Interviewer: What chemical problem does this site on Protein yippee-like pose for a binder?

Designer: It mixes exposed hydrophobic side chains with serines, positive charges and backbone groups available for hydrogen bonding. A binder has to cover the greasy parts while giving the polar groups partners to replace the water they lose.

Interviewer: The target sequence is: TPIIYLPRSHRTYSCVHCRAHLARHEELISKSFQGSHGRAYLFNSVVNVGCGPAEQRLLLTGLHSVADIFCQSCKTTLGWKYEQAFESSQKYKEGKFIIEMSHMVKENGWD

The starting binder, a nanobody, is: EVQLVESGGGLVQAGGSLRLSCVASGILSPDGLFAWYRQPPGNERDWVATIIDGGTDYADSVKGRFTVSRDNAKNTLYLQMNSLEPEDTATYYCWDGLRNIWGQGTLVTVSS

Predicted structure:
Amino acid sequence: TPIIYLPRSHRTYSCVHCRAHLARHEELISKSFQGSHGRAYLFNSVVNVGCGPAEQRLLLTGLHSVADIFCQSCKTTLGWKYEQAFESSQKYKEGKFIIEMSHMVKENGWD
Amino acid sequence: EVQLVESGGGLVQAGGSLRLSCVASGILSPDGLFAWYRQPPGNERDWVATIIDGGTDYADSVKGRFTVSRDNAKNTLYLQMNSLEPEDTATYYCWDGLRNIWGQGTLVTVSS
């Protein structure tokens, strides 16, 4: 699948390893999520990621079905996509993506 | 189906306060995800604040000055903006993240 390039005039987050574009800042929903290795950002949509199989995982907020996501270009692990939340209060996450801060760099448009 | 309508924008002097409202035409989901974004003139849309059942989150530039809240009885979201600065000048939009719908925006202009 071809790599998508986001407009250079927009603030973007890119893969720390290969600098493929991952998300626009305007897609950010929250900075207060927790990933496997630290803080993570919740995004409404992302680009240039591949998804693994969905797996049930018990998170601090309850049982979820998530699919790990990885950079499509360099295959480094990024975070996960929420496929299903089993607690009604957590359903807002479905279809959304978290990417760990340690796997991203800010690129383009941040000045 | 559901529409969001922002109001409460206007011209205010630096240091002043405004309260923005976002009225939904239907019932706001009690477990829903709602957020405020803003678009400064000539710039891209920027995240401001999010309210989720169980908490709130704020952009660093507004933390401590802005408060997001909701009144379920009125199907209304609020953004209380205090200590306004000229950099807060923007069109403010509310967003229903569960339904992925946006309001039309309300303009806030902060004069020095």

How do they meet?

Designer: All structures and binding outcomes here are predicted rather than measured. Numbering is sequential along each chain, not by an antibody scheme.

The binder uses both its CDR loops and its framework. Its Leu33, Trp47 and Trp95 gather around target Ile29, while Leu33 and Ile52 rest against target Tyr92. Binder Tyr37, Trp47, Thr50 and Asp57 hydrogen-bond to the target backbone between Leu28 and Ser32. Framework Glu44 and Asp46 form salt bridges with target Arg11, as Asp60 does with target Lys31.

Interviewer: In the model, does the binder mutation p.Ala59Glu tighten or loosen the complex?

Designer: It tightens the modelled complex. Ala59, in CDR2, only grazes target Lys31, whereas the longer, negatively charged glutamate forms a salt bridge with it. That pairing plausibly explains the gain, and this variant becomes the parent for subsequent mutations.

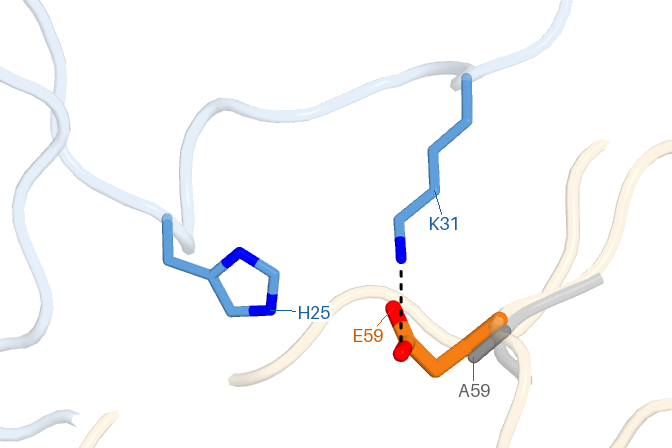
Binder p.Ala59Glu is shown with the old side chain in gray, the new in orange, and target His25 and Lys31 in blue. Throughout, dashed lines are the polar contacts of just the one model drawn; the text follows the consensus of the predictions, so the two can differ.

Interviewer: Would p.Asp57Glu make the binder better?

Designer: Probably not; it looks far worse than the parent. In CDR2, Asp57 hydrogen-bonds to target Ser30 and Ser32 and to the backbone of Lys31 and Ser32. With glutamate, no reliable binding arrangement emerges. The charge is unchanged, so the extra methylene probably puts the carboxylate out of register.

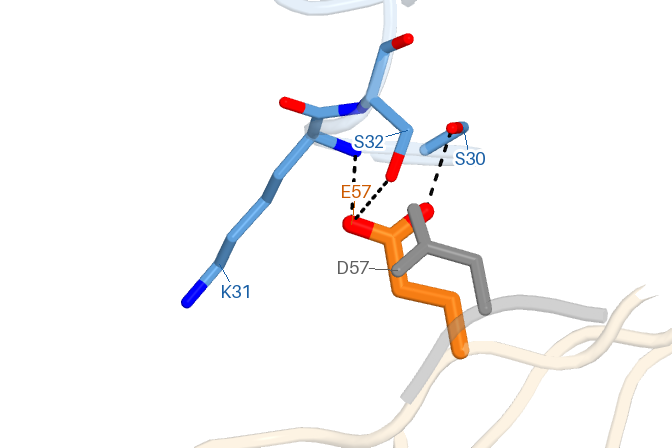
Binder p.Asp57Glu appears with target Ser30, Lys31 and Ser32.

Interviewer: Would you expect p.Leu33Gln/p.Glu59Trp to destabilise the complex?

Designer: Yes, it is likely much less stable, and the binder's placement becomes uncertain. CDR1's Leu33, which lay against target Ile29 and Tyr92, turns polar, while tryptophan cannot keep the salt bridge to target Lys31. Either change could contribute.

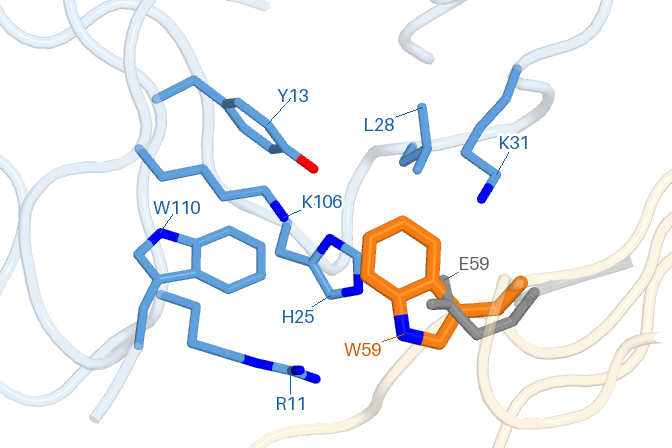
Binder p.Glu59Trp is shown among target residues including Arg11, His25, Leu28 and Lys31.

Interviewer: Is p.Leu33Thr/p.Gly97Arg expected to keep, gain or lose binding?

Designer: It is likely to lose a great deal, with no dependable pose. Threonine offers target Ile29 and Tyr92 less hydrophobic surface than leucine. In CDR3, Gly97 hydrogen-bonds through its backbone to target Lys96, and arginine would bring bulk and like charge near that lysine. The effects cannot be separated here.

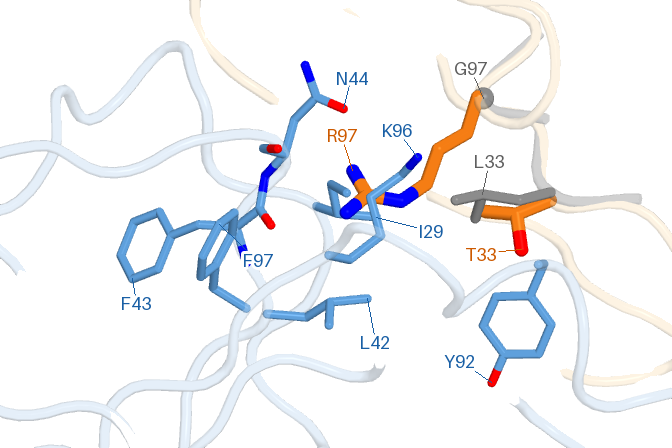
Binder p.Leu33Thr/p.Gly97Arg is overlaid on the parent's pose, near target Ile29, Tyr92 and Lys96.

Interviewer: True or false: p.Gly32Tyr binds less tightly than the parent.

Designer: True, it is predicted to bind less tightly. Neither residue at this CDR1 position makes a persistent contact with the target, so the contacts leave the loss unexplained.

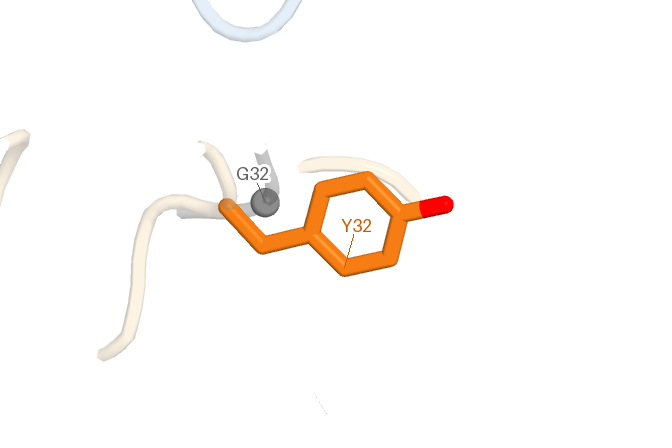
Binder p.Gly32Tyr is shown with no target residue near enough to draw.

Interviewer: Characterise the binding outcome of p.Leu33Asp/p.Ile52Phe.

Designer: Predicted binding is severely impaired, and the model cannot place the binder with confidence. Aspartate puts a charge where leucine covered target Ile29 and Tyr92, which is probably costly to bury. Phenylalanine may also fit against Tyr92 less well than CDR2's Ile52 did.

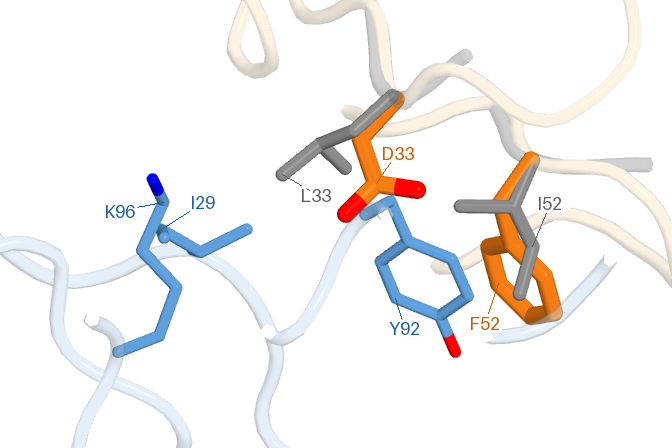
Binder p.Leu33Asp/p.Ile52Phe is overlaid on the parent's pose, beside target Ile29, Tyr92 and Lys96.

Interviewer: Does p.Ile52Pro/p.Gly97Arg tighten or loosen the modelled complex?

Designer: It loosens it greatly in the model, leaving no trustworthy pose. Proline removes the isoleucine that met target Tyr92 and may distort CDR2. Arginine again replaces the glycine bonded to target Lys96, but without a variant carrying it alone, its share is unclear.

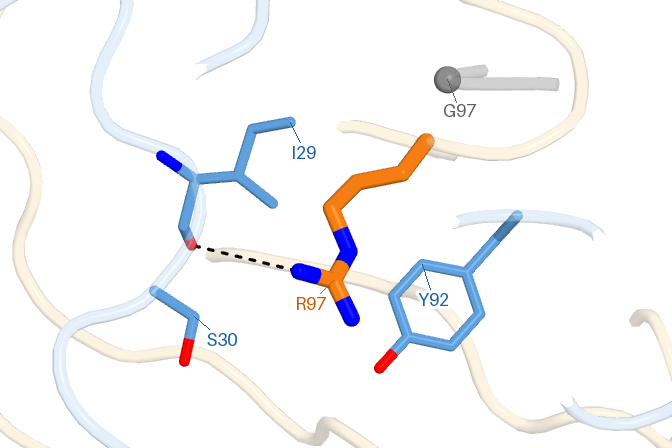
Binder p.Gly97Arg appears with target Ile29, Ser30 and Tyr92.

Interviewer: Would p.Asp57Ser improve the binder?

Designer: Probably not; it looks far worse, with no settled binding mode. Serine can hydrogen-bond, but it is uncharged and probably too short to reproduce aspartate's network with target Ser30, Lys31 and Ser32. Taken with the glutamate result, this suggests the site needs a carboxylate at just the right reach.

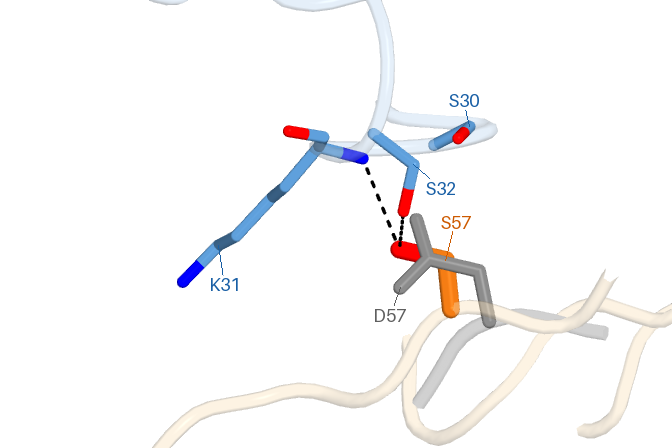
Binder p.Asp57Ser is shown beside target Ser30, Lys31 and Ser32.

Interviewer: Would you expect p.Thr50Asn/p.Asp53Asn to destabilise the complex?

Designer: Yes, marked destabilisation is likely, and the geometry is unresolved. Both positions lie in CDR2. Thr50 hydrogen-bonds to the backbone of target Ile29, while Asp53 has no lasting target contact. That makes losing threonine the likelier cause, though neither mutation is isolated.

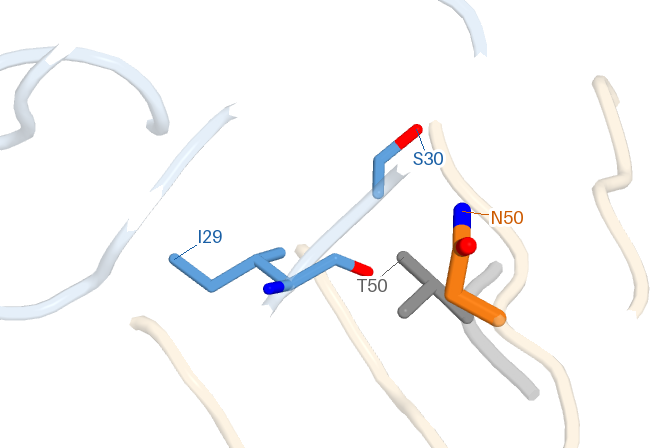
Binder p.Thr50Asn appears with target Ile29 and Ser30.

Interviewer: Should p.Asp31Tyr/p.Gly32Asn keep, gain or lose binding?

Designer: It is likely to keep about the same binding. In CDR1, Tyr31 rests against target Ser88 and Ser89 as aspartate did, and binder position 32 still has no stable partner. Position 31 seems tolerant of quite different chemistry, but the mutations are not carried forward.

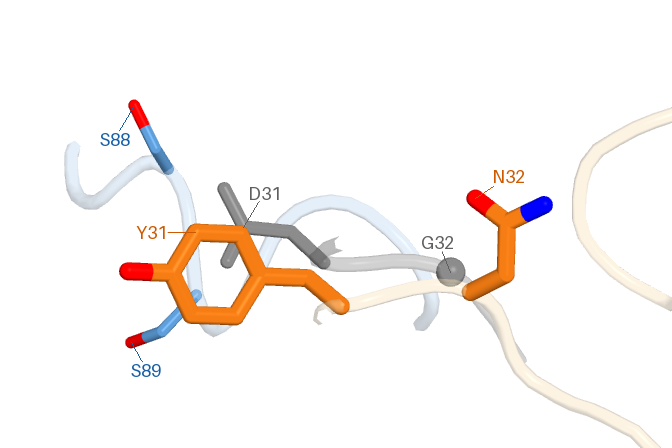
Binder p.Asp31Tyr/p.Gly32Asn is shown with target Ser88 and Ser89.

Interviewer: True or false: p.Leu33Asn/p.Asp53Tyr binds less tightly than the parent.

Designer: True, predicted binding is far weaker, with no convincing pose. A polar residue again replaces the leucine against target Ile29 and Tyr92. Binder Asp53 has no steady contact to lose, which points toward position 33, although tyrosine's bulk could also matter.

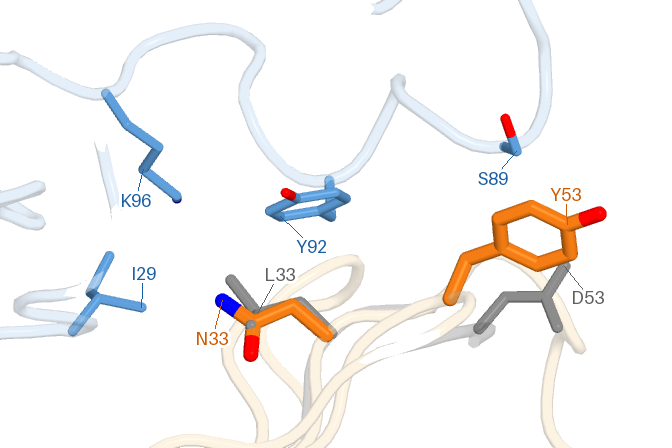
Binder p.Leu33Asn/p.Asp53Tyr appears with target Ile29, Ser89, Tyr92 and Lys96.

Interviewer: Characterise the outcome of p.Asp31Leu/p.Gly97Ala.

Designer: Predicted binding is impaired. Binder Leu31 touches target Ser89 but not Ser88, and binder Ala97 loses the backbone bond to target Lys96, merely brushing Tyr92. Elsewhere, binder Leu98 gains contact with target Lys91, but binder Ile52 and Trp95 part from target Tyr92 and Asn44, respectively. Even a methyl group at 97 may shift the interface, though Leu31 could contribute.

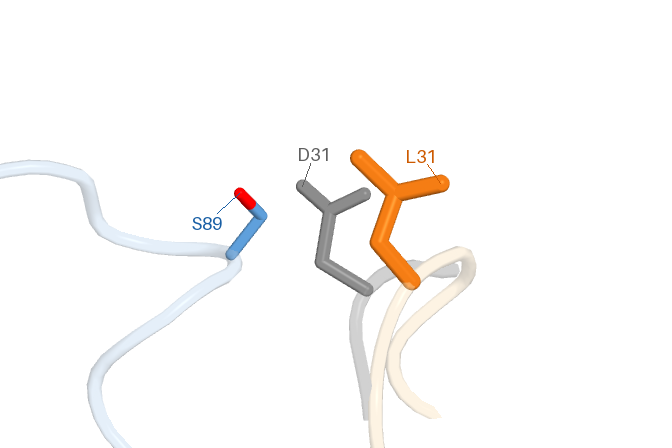
Binder p.Asp31Leu is shown near target Ser89, with the parent overlaid on the variant's pose.

Interviewer: In the model, does p.Gly97Trp tighten or loosen the complex?

Designer: It sharply loosens the modelled complex, and no clear pose remains. This variant isolates position 97. Glycine probably lets CDR3 bring its backbone close to target Lys96, an approach that leaves no room for an indole ring.

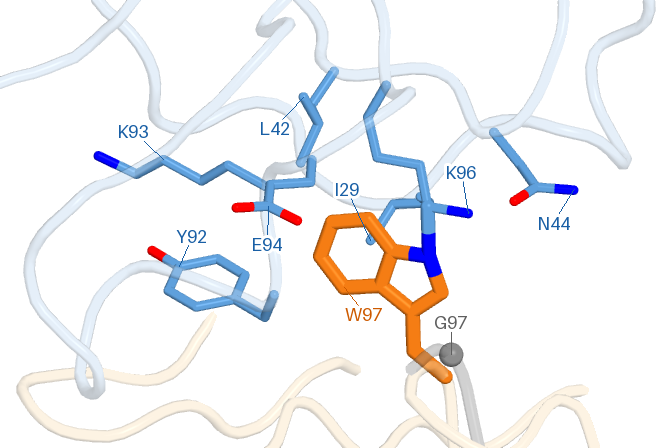
Binder p.Gly97Trp appears among target residues including Ile29, Asn44, Tyr92 and Lys96.

Interviewer: Would p.Ile52Phe/p.Asp57Ser make the binder better?

Designer: Probably not; it looks far worse and cannot be positioned reliably. The mutations alter both the side chain against target Tyr92 and the one bonded to target Ser30 through Ser32. Serine alone already gives a large predicted loss, so this says little about phenylalanine.

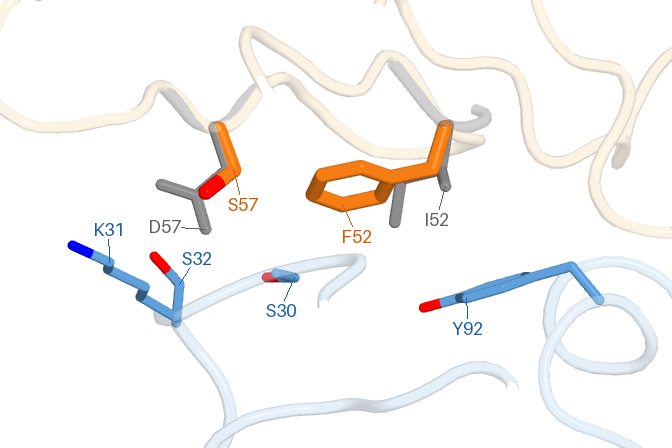
Binder p.Ile52Phe/p.Asp57Ser is overlaid on the parent's pose, with target Ser30, Lys31, Ser32 and Tyr92.

Interviewer: Would you expect p.Asp31Pro/p.Glu59Gly to destabilise the complex?

Designer: No, the complex is likely stabilised, and this becomes the parent. Binder Pro31 contacts target Ser89 but not Ser88, glycine gives up the salt bridge to target Lys31, and binder Leu98 now leans on target Tyr92. Proline may stiffen CDR1, or glycine may let CDR2 adjust, but neither can take sole credit. The salt bridge appears dispensable in this combination.

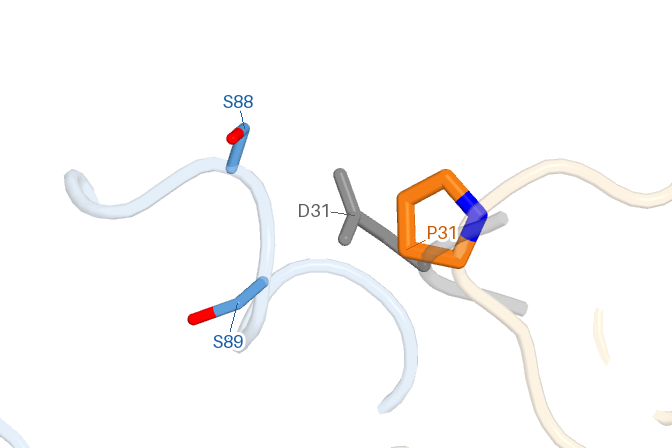
Binder p.Asp31Pro is shown beside target Ser88 and Ser89.

Interviewer: Is p.Asp53Glu/p.Leu98Val expected to keep, gain or lose binding?

Designer: It is likely to gain binding, and both mutations are carried forward. In CDR2, Asp53 skims target Ser89 in the parent, whereas glutamate has no consistent contact. In CDR3, valine keeps leucine's contact with target Tyr92. The smaller, branched side chain might fit more neatly, but the contacts do not clearly explain the gain.

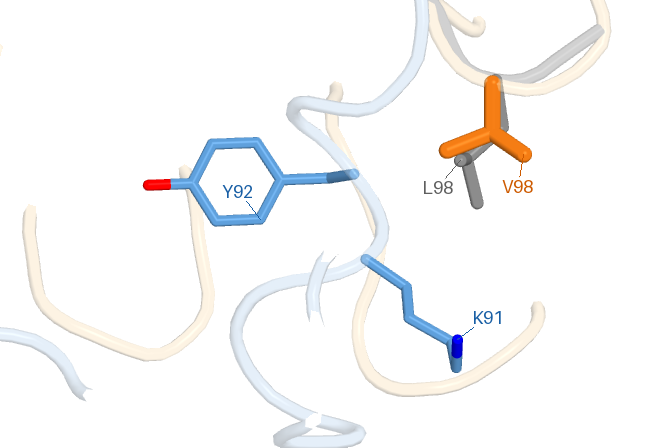
Binder p.Leu98Val appears with target Lys91 and Tyr92.

Interviewer: True or false: p.Thr50Tyr/p.Gly97Gln binds less tightly than this parent.

Designer: True, it is predicted to bind far less tightly, in a different pose. Binder Tyr50 lies against target Ile29, Tyr92 and Lys96 and hydrogen-bonds to Asn44, while binder Gln97 bonds to target Ser30. The old hydrogen bonds from these positions to target Ile29 and Lys96 are gone. The larger side chains probably displace the binder, and their new contacts do not compensate.

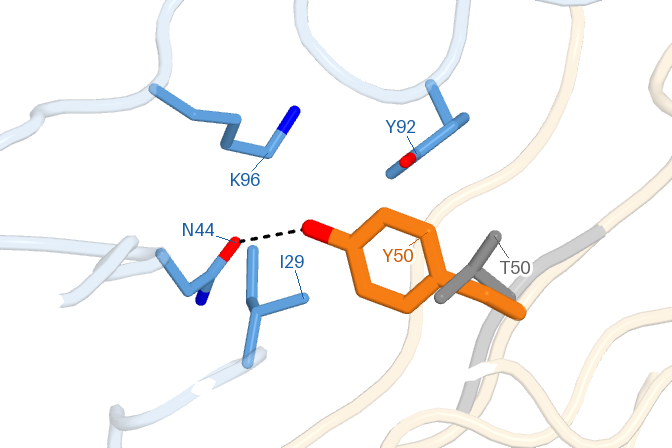
Binder p.Thr50Tyr is shown with target Ile29, Asn44, Tyr92 and Lys96, the parent overlaid on the variant's pose.

Interviewer: Which design is best overall?

Designer: The one carrying p.Asp31Pro/p.Asp53Glu/p.Ala59Gly/p.Leu98Val relative to the start. It is predicted to be far better than the starting nanobody, with a confidently modelled interface.

Its sequence is: EVQLVESGGGLVQAGGSLRLSCVASGILSPPGLFAWYRQPPGNERDWVATIIEGGTDYGDSVKGRFTVSRDNAKNTLYLQMNSLEPEDTATYYCWDGVRNIWGQGTLVTVSS

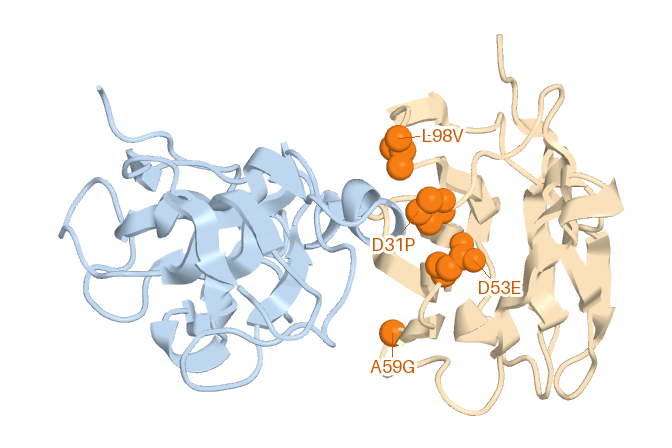
The whole complex shows the target in pale blue and the binder in pale orange, with side chains that differ from the start as orange spheres.

Interviewer: What does this target want from a binder?

Designer: The predictions favor hydrophobic cover for target Ile29 and Tyr92, supplied by binder Leu33, Trp47, Ile52, Trp95 and Val98. Around that, they favor closely fitted hydrogen bonds: binder Asp57 to target Ser30 through Ser32, binder Thr50 to the backbone of target Ile29, and the backbone of binder Gly97 to target Lys96. The best design also keeps framework Tyr37 on the backbone of target Leu28, and acidic Glu44, Asp46 and Asp60 facing target Arg11 and Lys31, though no variant tests these or the two tryptophans.

The predicted gains come from binder positions 31, 53, 59 and 98, mostly in pairs. Single mutations argue against lengthening or shortening Asp57 and against large aromatics at Gly32 or Gly97. Polar residues at 33 and replacements at 50 or 52 also look best avoided, although that evidence comes only from combined mutations.